Ribosomal protein uL23 of Corynebacterium glutamicum is a component of the large ribosomal subunit. The site considered here brought together strand and loop residues near its N-terminus, the end of a central helix and the C-terminal tail. The binder was a nanobody, numbered sequentially along its chain.

Target sequence: MATIANPRDIIIAPVVSEKSYGLMEQNVYTFFVSTDANKTQIKIAIEEIFGVKVASVNTVNRAGKRKRSRTGFGTRKATKRAYVTLREGSDSIDIFNGSVA

Starting nanobody: QVQLVESGGALVQPGGSLRLSCAASGFLFNIVSYRWYRQAPGKEREWVAAIQKSSGYTTYEDSVKGRFTISRDDARNTVYLQMNSLKPEDTAVYYCAALEIRPSPDSYVLEMYDHWGQGTQVTVSS

A model of the two together, with the target as the first chain:
């Protein structure tokens, strides 16, 4: 069970794609997050984990895929993505420490 | 491989000061931030402060802001927590954590791993 007090239960992993790299030029960072997390929880978690100031969070849900039965369990679980925009004047996030630069 | 060892915990009087150390060793290239947490008996672990490894930018939980300072010595791979104006409610086991972000070998996503120390006890009592 994800706990609200632990930001690592909310922020699962950064998203790596051509789109997410492009968004970083606009000071927008993309993460997979807990499907139970709301925008306020995501903002707080990012600020605590990375030491930045968040201006806004937008989320997108991706429904899970299960074909008519549980025999398709191995395909895909529901996921939630967060697009985190940092406040003007915030330090950038160095969460990708050379792995993206 | 990443190891964190906290030290400096002690019994201090209210109003006192204490400096905690967190010595990091192992393969630290992929570490992006260090954090301090604390856990009082019977309570959930709570975040205290964070420092970004590259930029040195710091953030603090509201109740410690102005009293605690997180810092880092690159040459020694050591993170510090300077605690001033200590109060009885600061009594807790203090944990150092390091966030590692590295590529997944089986996917195109980065994986996040937390590394934790064993904790050091701080007691503020008269």
């Amino acid at each position: 069970m994800a706990t609200i007090a632990n930001p690592r239960d909310i922020i699962i992993a950064p998203v790596v794609s051509e789109k997410s790299y492009g968004l970083m030029e606009q000071n927008v960072y993309t993460f997979f997050v807990s499907t139970d997390a709301n925008k306020t929880q995501i903002k707080i978690a990012i600020e605590e984990i990375f030491g930045v100031k968040v201006a806004s969070v937008n989320t997108v849900n991706r429904a899970g895929k299960r074909k008519r039965s549980r025999t398709g369990f191995g395909t895909r679980k529901a996921t939630k993505r967060a697009y985190v925009t940092l406040r003007e004047g915030s330090d950038s996030i160095d969460i990708f420490n050379g792995s993206v630069a | 491989q990443v190891q964190l060892v906290e030290s400096g915990g002690a019994l201090v009087q209210p109003g006192g000061s204490l400096r905690l150390s967190c010595a990091a060793s192992g393969f630290l290239f992929n570490i992006v931030s260090y954090r301090w947490y604390r856990q009082a008996p019977g309570k959930e672990r709570e975040w205290v402060a964070a420092i970004q490894k590259s930029s040195g930018y710091t953030t603090y939980e509201d109740s410690v802001k102005g009293r605690f300072t997180i810092s880092r010595d690159d040459a020694r791979n050591t993170v510090y927590l300077q605690m001033n104006s200590l109060k009885p409610e600061d009594t807790a086991v203090y944990y150092c954590a390091a966030l590692e972000i590295r590529p997944s070998p089986d996917s195109y996503v980065l994986e996040m791993y937390d590394h934790w120390g064993q904790g050091t006890q701080v007691t503020v009592s008269s």

All structures and outcomes below came from a structural model and remain predictions, untested by experiment. Each mutant was made from, and compared with, the best design so far, called the template. The starting nanobody could not be placed reliably on the target, so what its residues touched was unknown.

The first mutant combined V32W in CDR1, Y57H in CDR2 and Y113D in CDR3. It was predicted to bind worse. Its placement was also uncertain, so the effects of added bulk, a smaller ring and a new charge could not be separated.

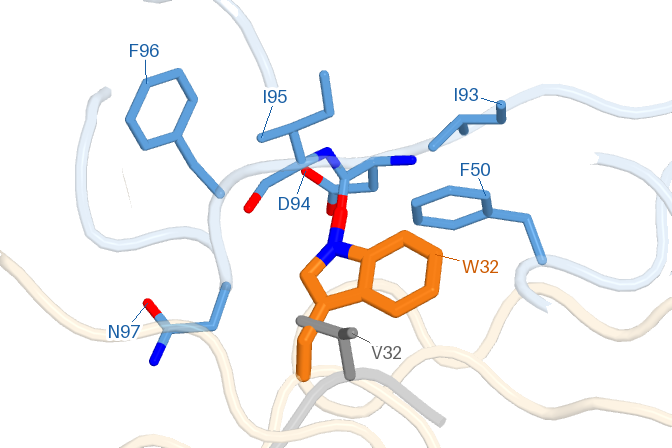
Binder edit V32W near target F50, D94 and I95, with the old side chain gray, the new one orange and target residues blue. These views use one predicted model apiece and draw its polar contacts as dashes; the description keeps to bonds found in a majority of the models.

F29V and I101V shortened hydrophobic side chains in CDR1 and CDR3, while Q52I removed an amide from CDR2. The modelled interaction got weaker, and no dependable contacts emerged to explain why.

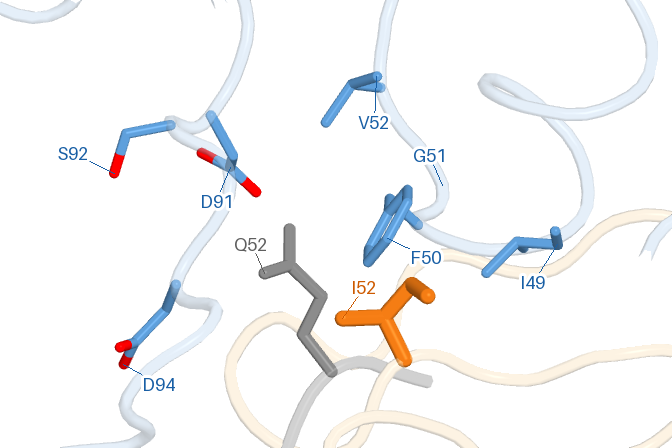
Binder edit Q52I beside target F50, G51 and S92.

V109L, L110I and M112L exchanged one hydrophobic residue for another at three CDR3 positions. This mutant was predicted to bind worse. Its geometry was unresolved, but the result suggested that shape mattered in this stretch as well as hydrophobicity.

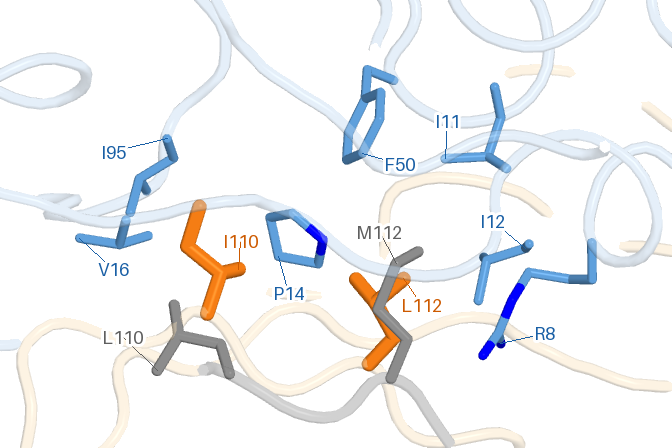
Binder edits M112L and L110I with target R8, P14, V16 and F50.

S54R replaced a small CDR2 hydroxyl side chain with a long, positive one. Predicted binding was essentially unchanged. The position appeared to tolerate arginine, although the nanobody still had no clear placement.

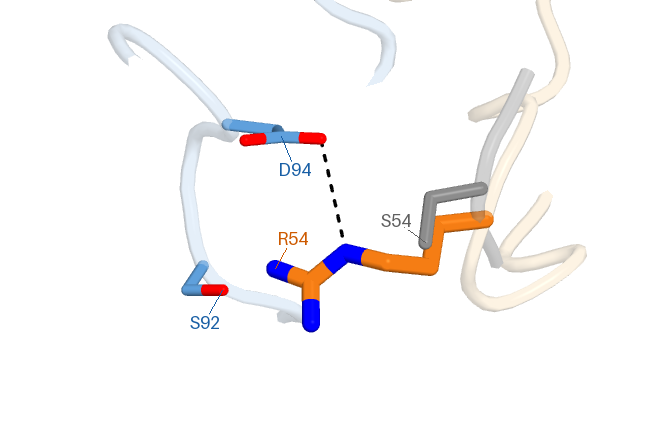
Binder edit S54R near target S92 and D94.

Y57F removed a hydroxyl from CDR2, alongside I101L and L110F in CDR3. The modelled interaction was about as strong as before, and the template was retained. This mutant did, however, take up a defined position. Its F57 lay against target S90 and D91, and its L101 against target P14 and I95. Binder F110 made a main-chain hydrogen bond with target P14 and rested on P14, V16, I95 and F96. Plausible hydrophobic contacts thus did not guarantee a predicted gain.

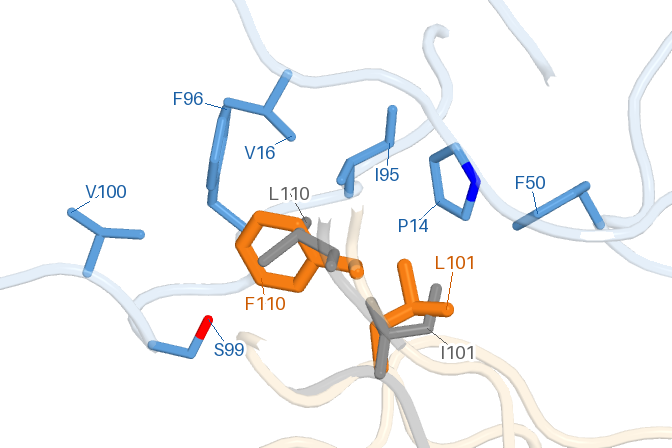
Binder edits L110F and I101L among target P14, V16, I95 and F96.

L99R put a charge in place of a hydrophobic side chain at the start of CDR3. The mutant was predicted to bind worse. No contacts could be assigned, but lost nonpolar packing or the cost of burying a charge could have been responsible.

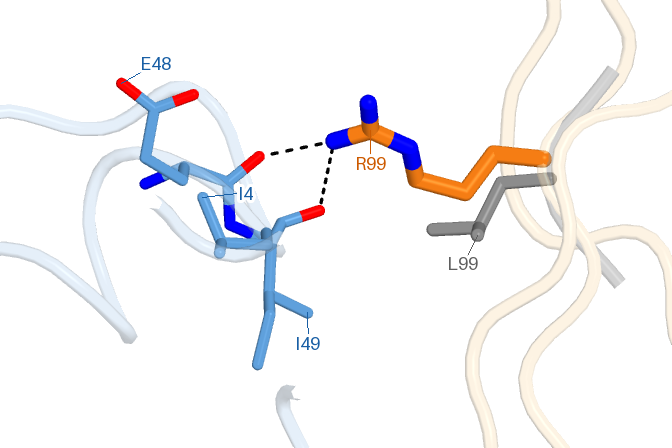
Binder edit L99R near target I4, E48 and I49, with the template superimposed on the mutant.

I31Y added a ring to CDR1, S54N an amide to CDR2, and I101V trimmed a CDR3 side chain. Predicted binding stayed about level, and the edits were not kept. In the resulting complex, binder N54 hydrogen-bonded to target D94, while binder Y31 and V101 only grazed target N97 and I95, respectively. Such marginal contacts may have added little.

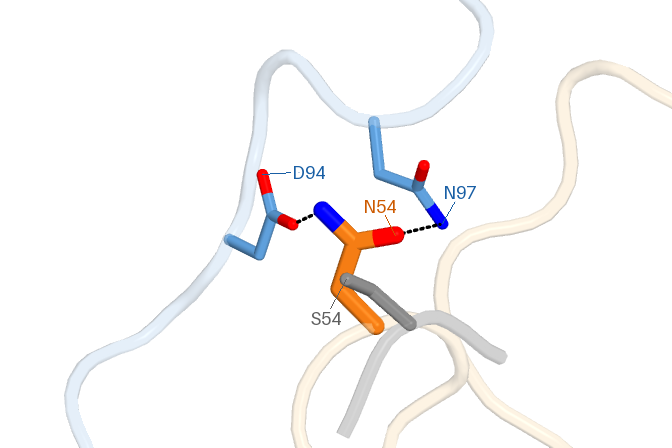
Binder edit S54N beside target D94 and N97.

Another mutant joined S54R to two CDR3 edits, L110Q and D114L. The modelled interaction weakened, with no trustworthy view of the interface. Because S54R alone had been neutral, the likelier causes were the polar residue at 110, the lost acid at 114, or both.

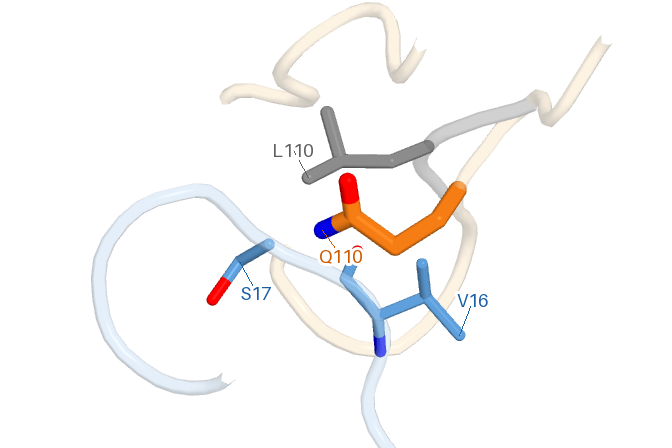
Binder edit L110Q near target V16 and S17, with the template superimposed on the mutant.

A50M enlarged a CDR2 residue, while Y108L removed an aromatic ring from CDR3 and D114P constrained its backbone. The combination was predicted to bind worse. No reliable contacts were available to apportion the loss.

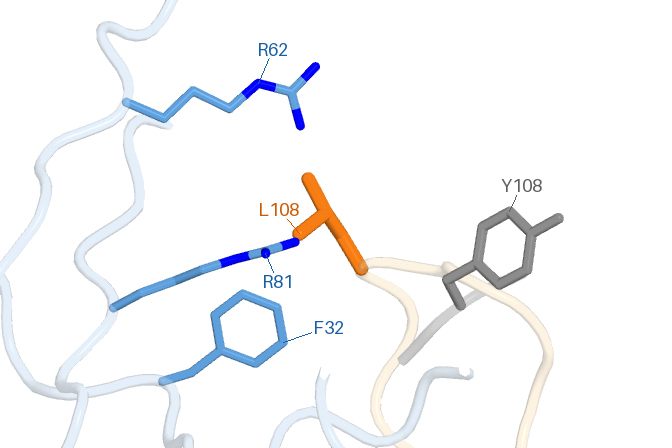
Binder edit Y108L near target F32, R62 and R81, with the template superimposed on the mutant.

M112Y exchanged a flexible CDR3 side chain for an aromatic one, and the modelled interaction got weaker. The complex remained ill defined, but a rigid ring may have fitted less readily than methionine, which can bend to follow an uneven surface.

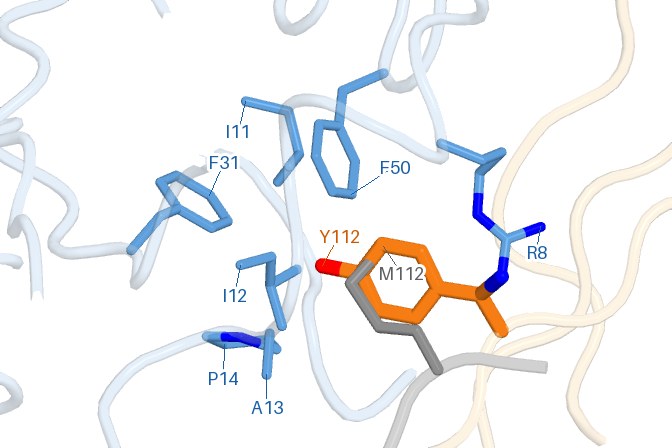
Binder edit M112Y among target R8, I11, P14 and F50.

V32P and R35Y in CDR1 were tested with S55E in CDR2. Worse binding was predicted. The edits restricted the backbone and made the nanobody more negative, but without a settled placement neither effect could be singled out.

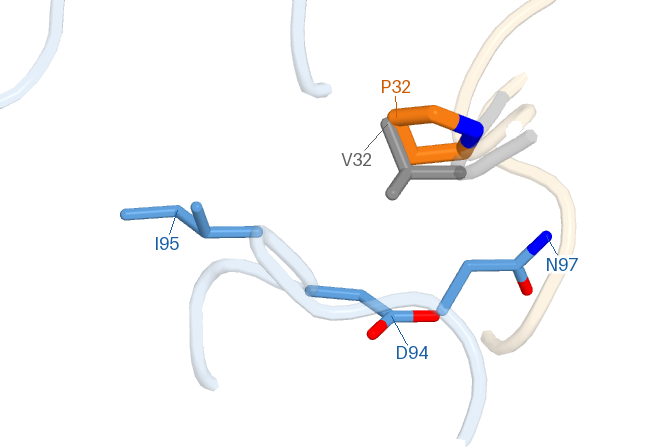
Binder edit V32P near target D94, I95 and N97.

F29S replaced a large CDR1 ring with a small polar group. It made little difference to predicted binding. The ring therefore seemed dispensable in this template, although its surroundings stayed uncertain.

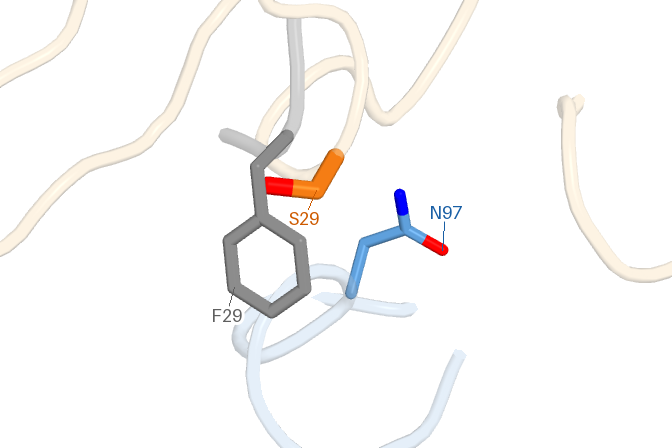
Binder edit F29S near target N97.

Q52Y introduced a ring into CDR2, while L110R added a charge to CDR3 and M112V shortened a nearby side chain. The modelled interaction became weaker, again without interpretable contacts. This was the second unfavorable combination with a polar residue at 110, though neither isolated that edit.

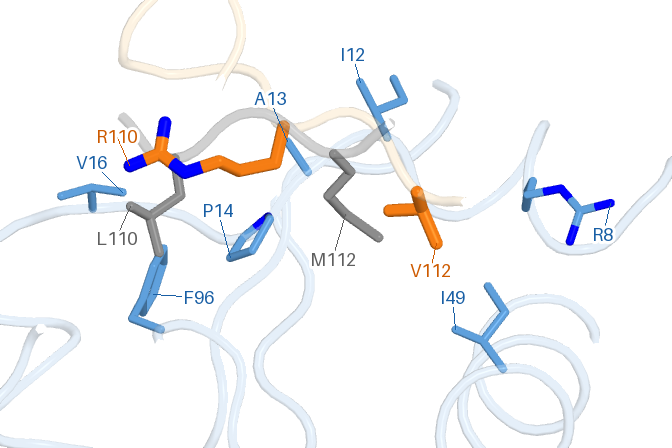
Binder edits M112V and L110R with target R8, P14, V16 and F96.

I101L, by itself, moved the branch point of one CDR3 side chain whose original contacts were unknown. The mutant was predicted to bind better and became the template. Binder L101 lay against target P14 and I95 in a now defined complex. Leucine branches farther from the backbone than isoleucine, which probably suited the space between these nonpolar residues. The same edit had brought no net gain alongside Y57F and L110F, suggesting that one or both had offset it.

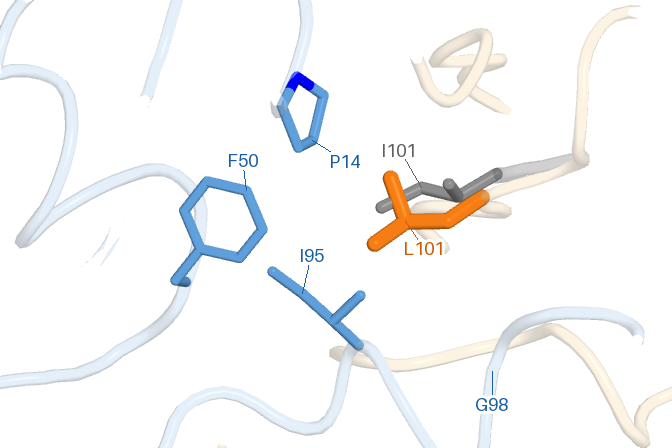
Binder edit I101L among target P14, F50 and I95.

Q52N, Y108D and Y113R were then made on the L101 template. In CDR2, Q52 had hydrogen-bonded to the backbone of target G51. In CDR3, Y108 had leaned on target V15 and F32 and shared a main-chain hydrogen bond with V16, while Y113 had only brushed target R8. The modelled interaction got far stronger, and all three edits were carried forward.

Binder N52 now hydrogen-bonded to the backbone of target F50 and S92 and sat against G51. Binder D108 kept the main-chain bond to target V16 without the ring's packing, and R113 made no lasting contact. Elsewhere, binder R35 met target I49, S54 hydrogen-bonded to target S92, and T59 to the backbone of target E47. Binder S55 and Y57 lost their packing on target D91 and G51, respectively, and binder K65 was no longer close to the like charge of target K53. The shorter amide may have let CDR2 settle across two segments of the target, but no single edit could be credited.

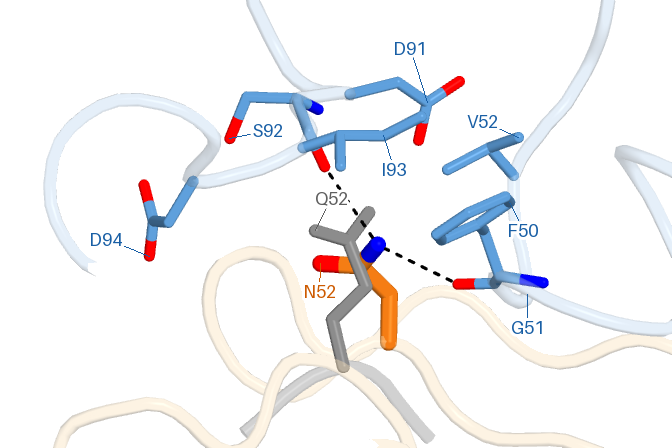
Binder edit Q52N beside target F50, G51 and S92.

S55Q, T59Y and L101E were applied to this new template. In CDR2, S55 had lightly touched target S90 and D91, and T59 had bonded to the backbone of target E47 while resting on G51. In CDR3, L101 had nestled against target P14, F50 and I95. The mutant was predicted to bind far worse and could no longer be placed reliably. A carboxylate would be costly to bury in that nonpolar patch, and tyrosine was unlikely to reproduce threonine's short-reach hydrogen bond, though the edits were not tested separately.

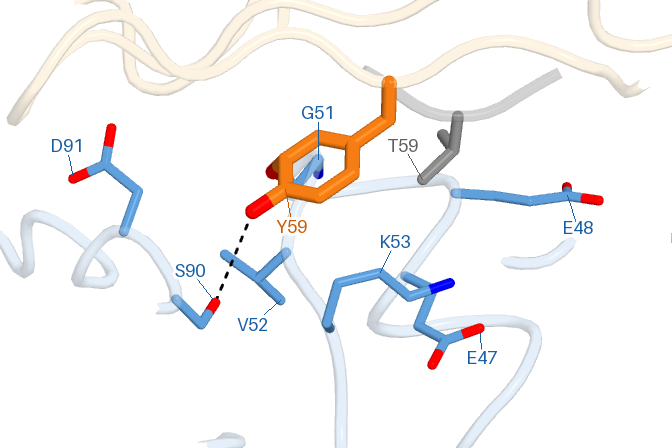
Binder edit T59Y near target E47, G51 and K53.

The best design overall carried Q52N, I101L, Y108D and Y113R. It was predicted to bind far better than the starting nanobody, with moderate confidence in its interface.

Final nanobody: QVQLVESGGALVQPGGSLRLSCAASGFLFNIVSYRWYRQAPGKEREWVAAINKSSGYTTYEDSVKGRFTISRDDARNTVYLQMNSLKPEDTAVYYCAALELRPSPDSDVLEMRDHWGQGTQVTVSS

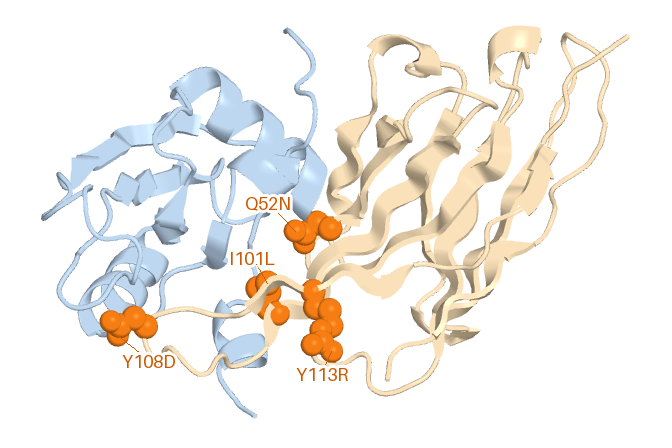
The final complex, with the target pale blue, the binder pale orange and the side chains changed by Q52N, I101L, Y108D and Y113R as orange spheres.

The predictions favored a binder that covered target P14, F50 and I95 with well-shaped hydrophobic side chains. Binder V32, L99, L101, L110 and M112 supplied this cover, and single edits supported leucine over isoleucine at 101, leucine over arginine at 99, and methionine over tyrosine at 112. Around that core, binder positions 108 and 110 paired their backbones with target V16 and P14, and binder D114 formed a salt bridge with target R8. Small polar binder residues, S33, N52, S54 and T59, added hydrogen bonds, mostly to the target backbone. The predictions argued against a positive charge at 99 or a tyrosine ring at 112 and, on the less direct evidence of combined edits, against an acid at 101, polar side chains at 110 and bulky ones at 52 or 59.